The target is branched-chain-amino-acid aminotransferase-like protein 2, possibly a single domain of it.

Target sequence: MPALDPALYRDGVRLHLCGTRLAGQPQLAGIKHLNRLEQVLARAEWNDPAIAEGLLCDMHGNAVSATAANLFAVIDGVPVTPALERCGVAGVLRAELLEAFPRVAVRDLPLAECLAASELFLSSGVRGILPVQAVGDRVFVPGPVTRAMQAHWRGLGFPTEQA

Starting nanobody, numbered sequentially along the chain: QVKLQESGGGLVQPGESLTLSCAVSVRLLRIIVMGWYRQAPGKQREMVASIESNGFPLYLDSVKGRFTVSRDNTKNTVKLQMNSLKPEDTAIYYCNAVPYSPSGLAVYWGQGTQVTVSS

In silico complex, binder last:
Amino acid sequence: MPALDPALYRDGVRLHLCGTRLAGQPQLAGIKHLNRLEQVLARAEWNDPAIAEGLLCDMHGNAVSATAANLFAVIDGVPVTPALERCGVAGVLRAELLEAFPRVAVRDLPLAECLAASELFLSSGVRGILPVQAVGDRVFVPGPVTRAMQAHWRGLGFPTEQA
Amino acid sequence: QVKLQESGGGLVQPGESLTLSCAVSVRLLRIIVMGWYRQAPGKQREMVASIESNGFPLYLDSVKGRFTVSRDNTKNTVKLQMNSLKPEDTAIYYCNAVPYSPSGLAVYWGQGTQVTVSS
């Protein structure tokens, strides 16, 4: 797997805030085509190559994930990852972080709270841990929680970024 | 009871060097990452450099080649060697540490040390 540009691990990626929402209603059980439609619509919302992923919310206005990664927000010094029981896909790196850091809160994350976080970062098994520098016009600065998570993942033997 | 103590700030001329140092009050604490952040008046705090326990560093792009971060795991100290200082490097510099903790992930900050590069 080719390594990403090291600058993305240092400075973070830009996200588009998607207007497309994820459906999570139990009454729609077995309607798998809605998830594919939502992903197609979300992916169509941007064409700017400087935007790495889209931020997806559920029908209740909670942030859920990025288009191809799990989401973490640091709120009052505590990392929070959205609960995924109703929608979203729980990745293997998210599971690793929850096991290694049991104080990470798993709960619904209203979009306003997400956008007010001191740090945002994405996790995926393919790309590792990427800070988020922007969601639309809202700017974030990569911080010490993101650096600690990156250090943990690197310590498990995954690719080393050059400074 | 974890406390961080910065030292080494001061007033310098452009092109000069300073060494910042930071010690963590508890030496048996295993620390995931240590680093230096800075904040100029009216600006957001930004990472200048971070360093993992294995010595892997990260640098703000504008300081690469001029600044070097290092840590001593036995003393739980981190240093920032700042060469070729420029007026835009003027800021309060904060030491940071994130230890492993049985009670969870905790982020510790120092009180800050002023670095002023005359214009």

All structures and shifts in binding described here are computational predictions, and none was measured.

The first variant combined N54G and F56D in the binder's CDR2 with N96Y in CDR3. N54 had only grazed the target's R154, F56 had rested against R154 and Q162, and N96 had sat on the target's P144. It ranked far worse than the starting design and had no reliably predicted binding mode. An acid in place of the ring at 56 may have removed useful packing, or tyrosine may have crowded P144, but the effects could not be separated. The starting sequence remained the working design.

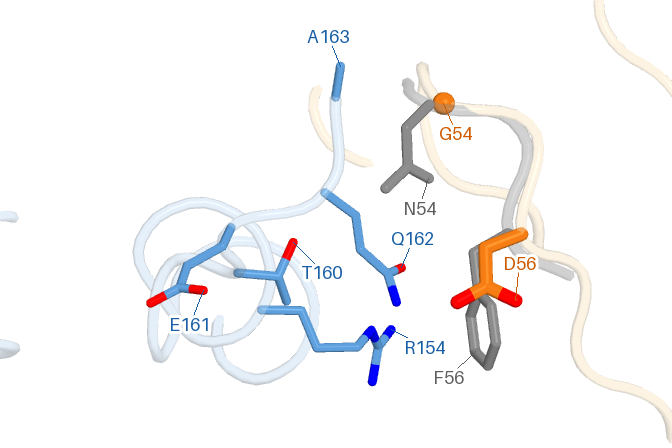
F56D and N54G near the target's R154, E161 and Q162, with old side chains in gray, new ones in orange and target residues in blue. These views use one predicted model apiece and draw its polar contacts as dashes; the discussion ignores those that don't recur across predictions.

Next came S50Y and N54W in CDR2, with S103N and L105D in CDR3. S50 had no lasting contact, while N54 and S103 brushed the target's R154 and R103, respectively. L105 lay against a nonpolar patch formed by the target's P79, F101, V145 and M149. The variant ranked far worse, could not be placed with confidence, and was dropped. L105D was a natural suspect, since pressing a carboxylate against such a patch costs it its water, although the two new aromatic residues could also have interfered.

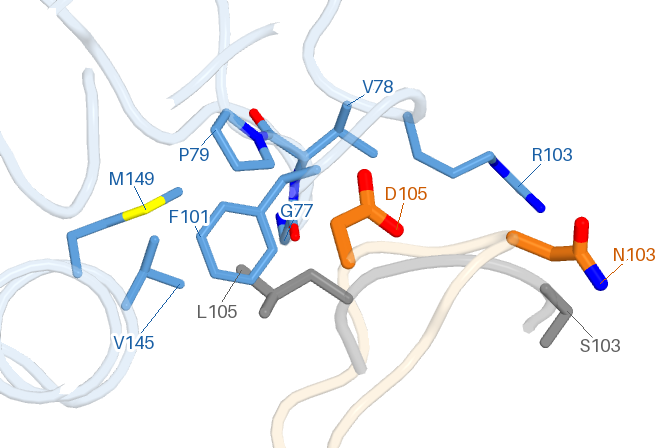
L105D and S103N, overlaid on the earlier design's pose, beside the target's P79, F101, R103, V145 and M149.

F56Y, L58M and S103G were then tried together. F56 had contacted the target's R154 and Q162, L58 had leaned on its R10 and R147, and S103 had just reached its R103. This combination ranked better and became the working design. Y56 kept the packing on R154 and hydrogen-bonded to the target's E161, while M58 held the same partners as leucine. The backbone of G103 formed hydrogen bonds with the target's R103, including to its main chain. The added hydroxyl and a more pliable CDR3 loop were both plausible contributors, though neither was tested alone.

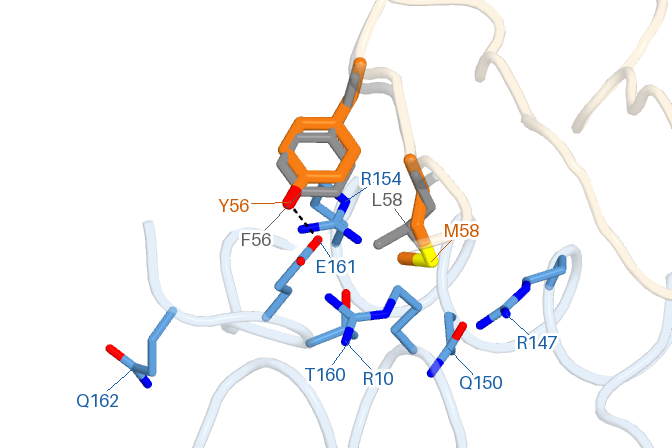
L58M and F56Y with the target's R10, R147, R154, E161 and Q162.

The single change S101R replaced a CDR3 serine that made no consistent contact with the target. The variant ranked about the same. Arginine found no partner either, which probably explained the indifference, and serine was retained.

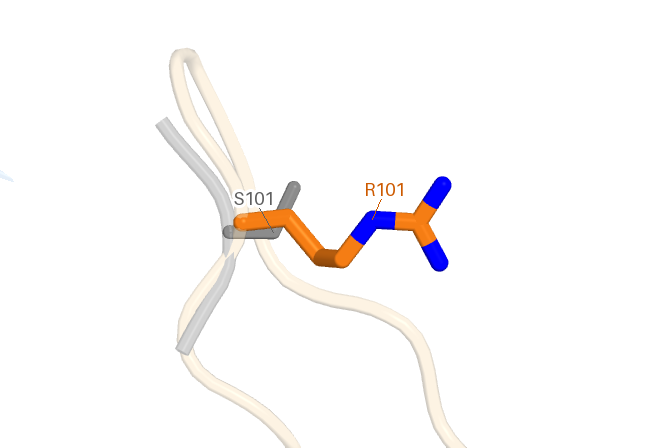
S101R, with no target residue close enough to be drawn.

Another variant paired I31L and V33Y in CDR1 with G104E in CDR3. I31 had no stable contact, V33 sat against the target's helical residues R147 and A148, and G104 lightly touched its F101 and R103. The result ranked far worse, with no trustworthy pose, and was set aside. Of the replaced residues, only V33 had been firmly in the interface, so a large ring there was a possible cause, though the other changes could not be excluded.

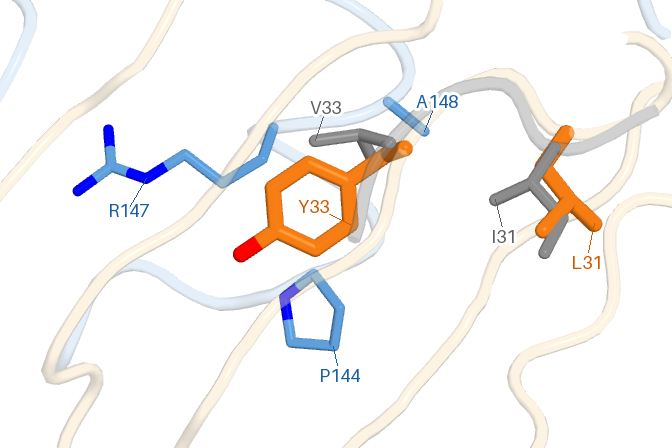
V33Y and I31L, shown with the target's P144, R147 and A148.

Y56D, N96D and G103N followed. Y56 had packed on the target's R154 and hydrogen-bonded to E161, N96 had contacted P144, and the G103 backbone had bonded to the target's R103. This variant ranked worse, leaving the working design unchanged. D56 lost steady contact with the target, D96 only skimmed P144, and N103 kept a backbone hydrogen bond to R103 but not the one between main chains. All three sites had loosened. Aspartate was probably too short to cover R154 as a ring did, and its charge would not have suited the neighboring E161.

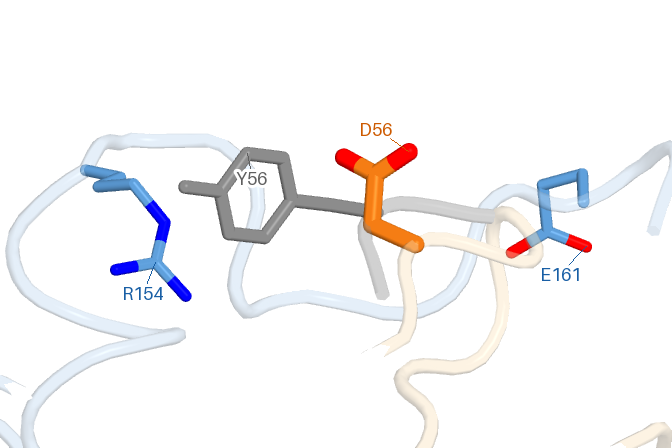
Y56D beside the target's R154 and E161.

The next variant carried E52S and Y59F in CDR2, along with G104E. E52 had lain against the target's A151 and R154 and formed a salt bridge with that arginine. Y59 had marginal contact with the target's R10, as G104 did with its F101 and R103. The variant ranked far worse and was discarded. No dependable complex was predicted, but serine has neither the reach nor the charge of glutamate, so losing the salt bridge was a reasonable explanation.

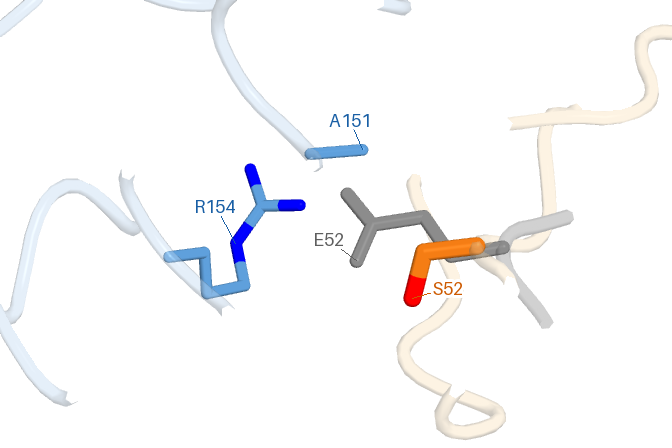
E52S next to the target's A151 and R154.

Three CDR3 changes, Y100S, G104E and A106L, were made together. Neither Y100 nor A106 had engaged the target consistently, and G104 had grazed its F101 and R103. The variant ranked better, and all three were carried forward. S100 and L106 still had no steady partners, and E104 only brushed the target's R103. Elsewhere, Y56 gained packing on the target's E161, while G103 lost its main-chain hydrogen bond with the target's R103. An acid near that arginine may have helped, but the contacts gave no clear explanation. The result did show that G104E could be accommodated, shifting suspicion to its companions in the earlier variants.

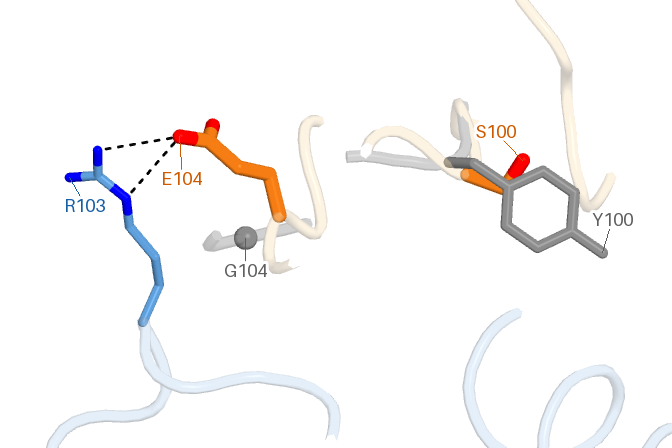
G104E and Y100S, with the target's R103.

P57L altered a CDR2 proline that had no lasting target contact. On its own it ranked better and joined the working design. Leucine made no steady contact either, so the gain had no direct explanation at the interface. Releasing proline's backbone constraint may have helped the neighboring Y56 and M58 settle.

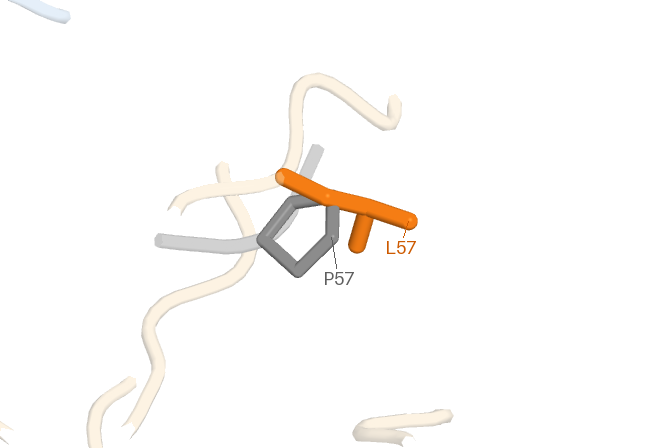
P57L, with no target residue within drawing range.

V33Y was then combined with P99D and S101R. V33 had rested on the target's R147 and A148, whereas the two CDR3 residues had no regular partners. The variant ranked worse and was not kept. Y33 contacted the target's P144 and R147 but no longer A148, and D99 and R101 remained unengaged. E52 also lost its packing on the target's R154, and M58 its packing on R147. These losses suggested that the larger ring had disturbed the fit along the helix, although P99D could have contributed.

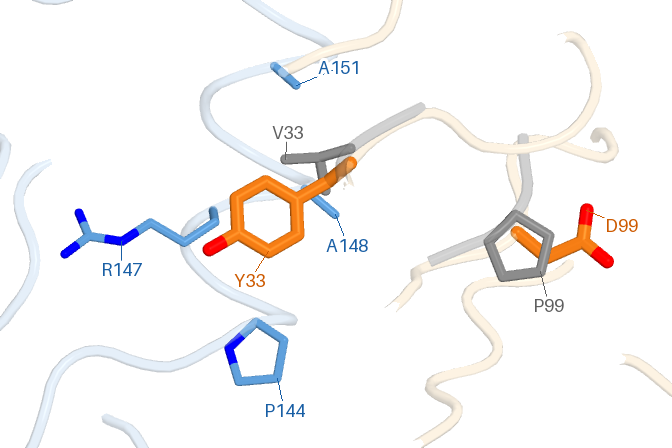
V33Y and P99D, shown with the target's P144, R147, A148 and A151.

P102L exchanged a CDR3 proline that lay clear of any stable contact. The ranking was essentially unchanged, and the working design kept its proline. Leucine likewise stayed unengaged, consistent with a tolerant loop position.

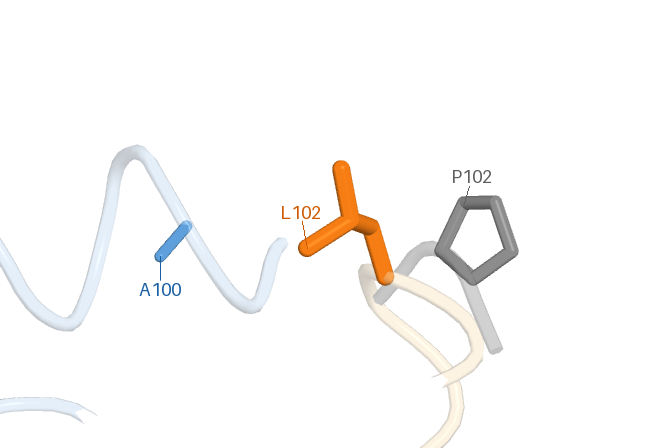
P102L near the target's A100.

A broader variant introduced E52R, V98K, E104F and V107I. E52 had supplied the salt bridge to the target's R154 and packed on A151. V98 had covered the target's P144 and A148, V107 had also met P144, and E104 had lightly touched R103. It ranked far worse, yielded no credible pose, and was abandoned. E52R would have set a positive charge against R154, and V98K would have put another on a small nonpolar surface. Either could have been disruptive, but no single change could be blamed.

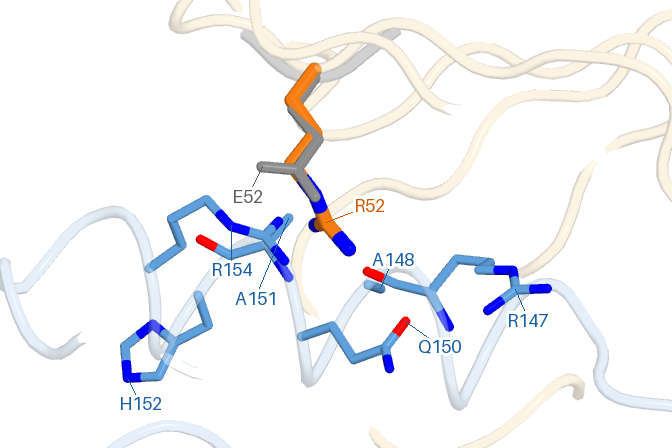
E52R, overlaid on the earlier design's pose, facing the target's A151, H152 and R154.

S53G and N54T in CDR2 were tested with P99A and P102L in CDR3. Only N54 had reached the target with any regularity, skimming R154 and G155. This set ranked better and became the working design. T54 kept the same faint contacts, and the other new residues made no steady ones. In CDR1, I32 gained packing on the target's F101 and lost it on A151 and H152. That shift hinted at an indirect adjustment of the loops, though it did not establish the source of the gain. P102L had been neutral alone, so the other changes or their combination probably mattered more.

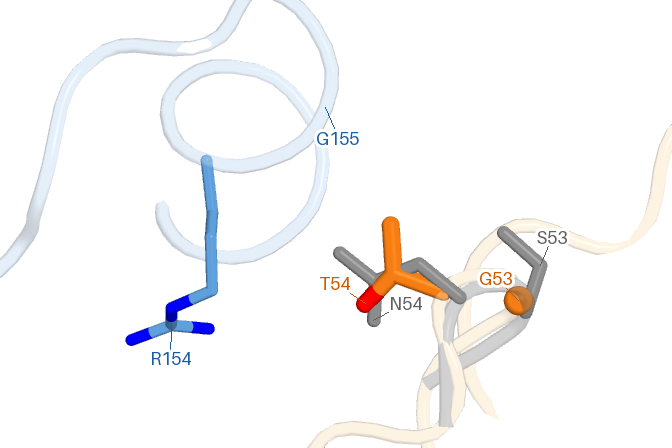
N54T and S53G near the target's R154 and G155.

E52L, N96V and V98P came next. E52 had contacted the target's A151 and paired with R154, while N96 and V98 had both packed on P144, with V98 also reaching A148. The variant ranked far worse and was dropped, its placement on the target uncertain. Leucine could not replace the salt bridge, and proline may have distorted the CDR3 backbone beside P144. Every variant that replaced E52 had ranked far worse, which pointed to the glutamate's importance, although each also carried other changes.

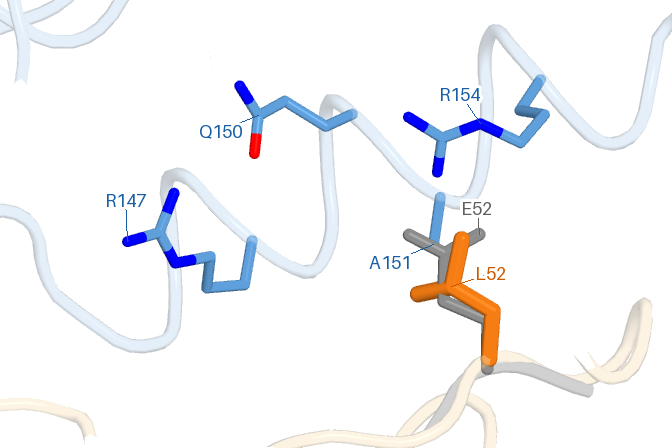
E52L, overlaid on the earlier design's pose, with the target's R147, A151 and R154.

V33Y was also tried alone, replacing the valine that sat on the target's R147 and A148. It ranked worse, so valine stayed. Y33 retained R147 but lost A148, and the binder's framework residue M47 lost its own packing on R147. This isolated tyrosine as unfavorable here, most likely because it was too bulky for the space against the helix, and it fitted both earlier variants containing V33Y.

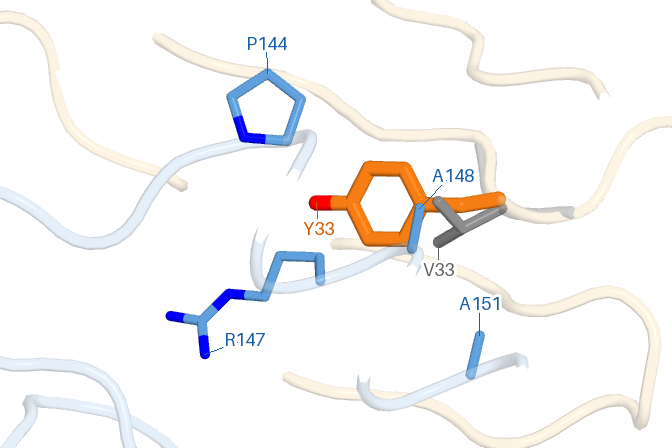
V33Y with the target's P144, R147, A148 and A151.

The best design overall was the one reached with S53G, N54T, P99A and P102L, which also inherited F56Y, P57L, L58M, Y100S, S103G, G104E and A106L. It ranked far better than the start, and its interface was predicted with confidence. In that model, E104 packed on the target's R103 and formed a salt bridge with it, while Y56 retained R154 as its only firm partner.

Final sequence: QVKLQESGGGLVQPGESLTLSCAVSVRLLRIIVMGWYRQAPGKQREMVASIEGTGYLMYLDSVKGRFTVSRDNTKNTVKLQMNSLKPEDTAIYYCNAVASSLGELLVYWGQGTQVTVSS

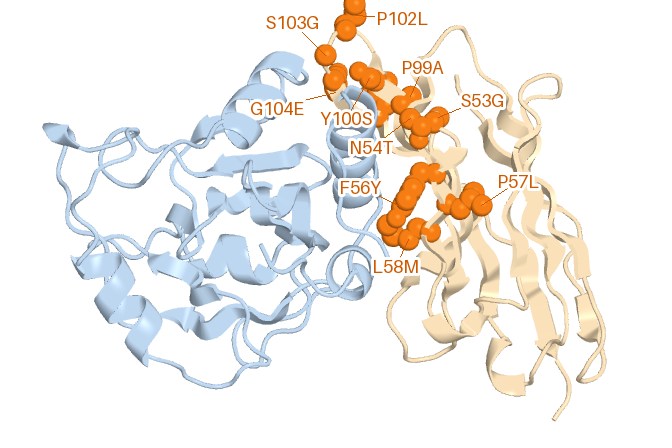
The final complex, with the target in pale blue, the binder in pale orange and side chains that differ from the start as orange spheres.

The predictions favored a binder that covered the target's helix from P144 to R154 with closely fitting side chains. The target's P144 was surrounded by the binder's Y37, N96, V98, V107 and W109, while A148 took the compact, nonpolar I32, V33 and V98. The binder's V33, M47 and M58 lay along the target's R147, and I32 and L105 met its F101, with L105 also covering M149. Framework Q44 added contact with the target's V141. Around this core, the models favored acids facing the target's arginines: E52 for R154, D61 for R10 and E104 for R103. They also favored an aromatic ring at binder position 56 against R154.

The clearest thing to avoid was tyrosine at binder position 33. Replacing E52, putting aspartate at 56 and introducing charge at 96, 98 or 105 were also associated with poorer predicted binding, though only in combination with other changes. Loop positions with little direct contact offered the most room for variation, and P57L showed that such a position could improve predicted binding without making a contact of its own.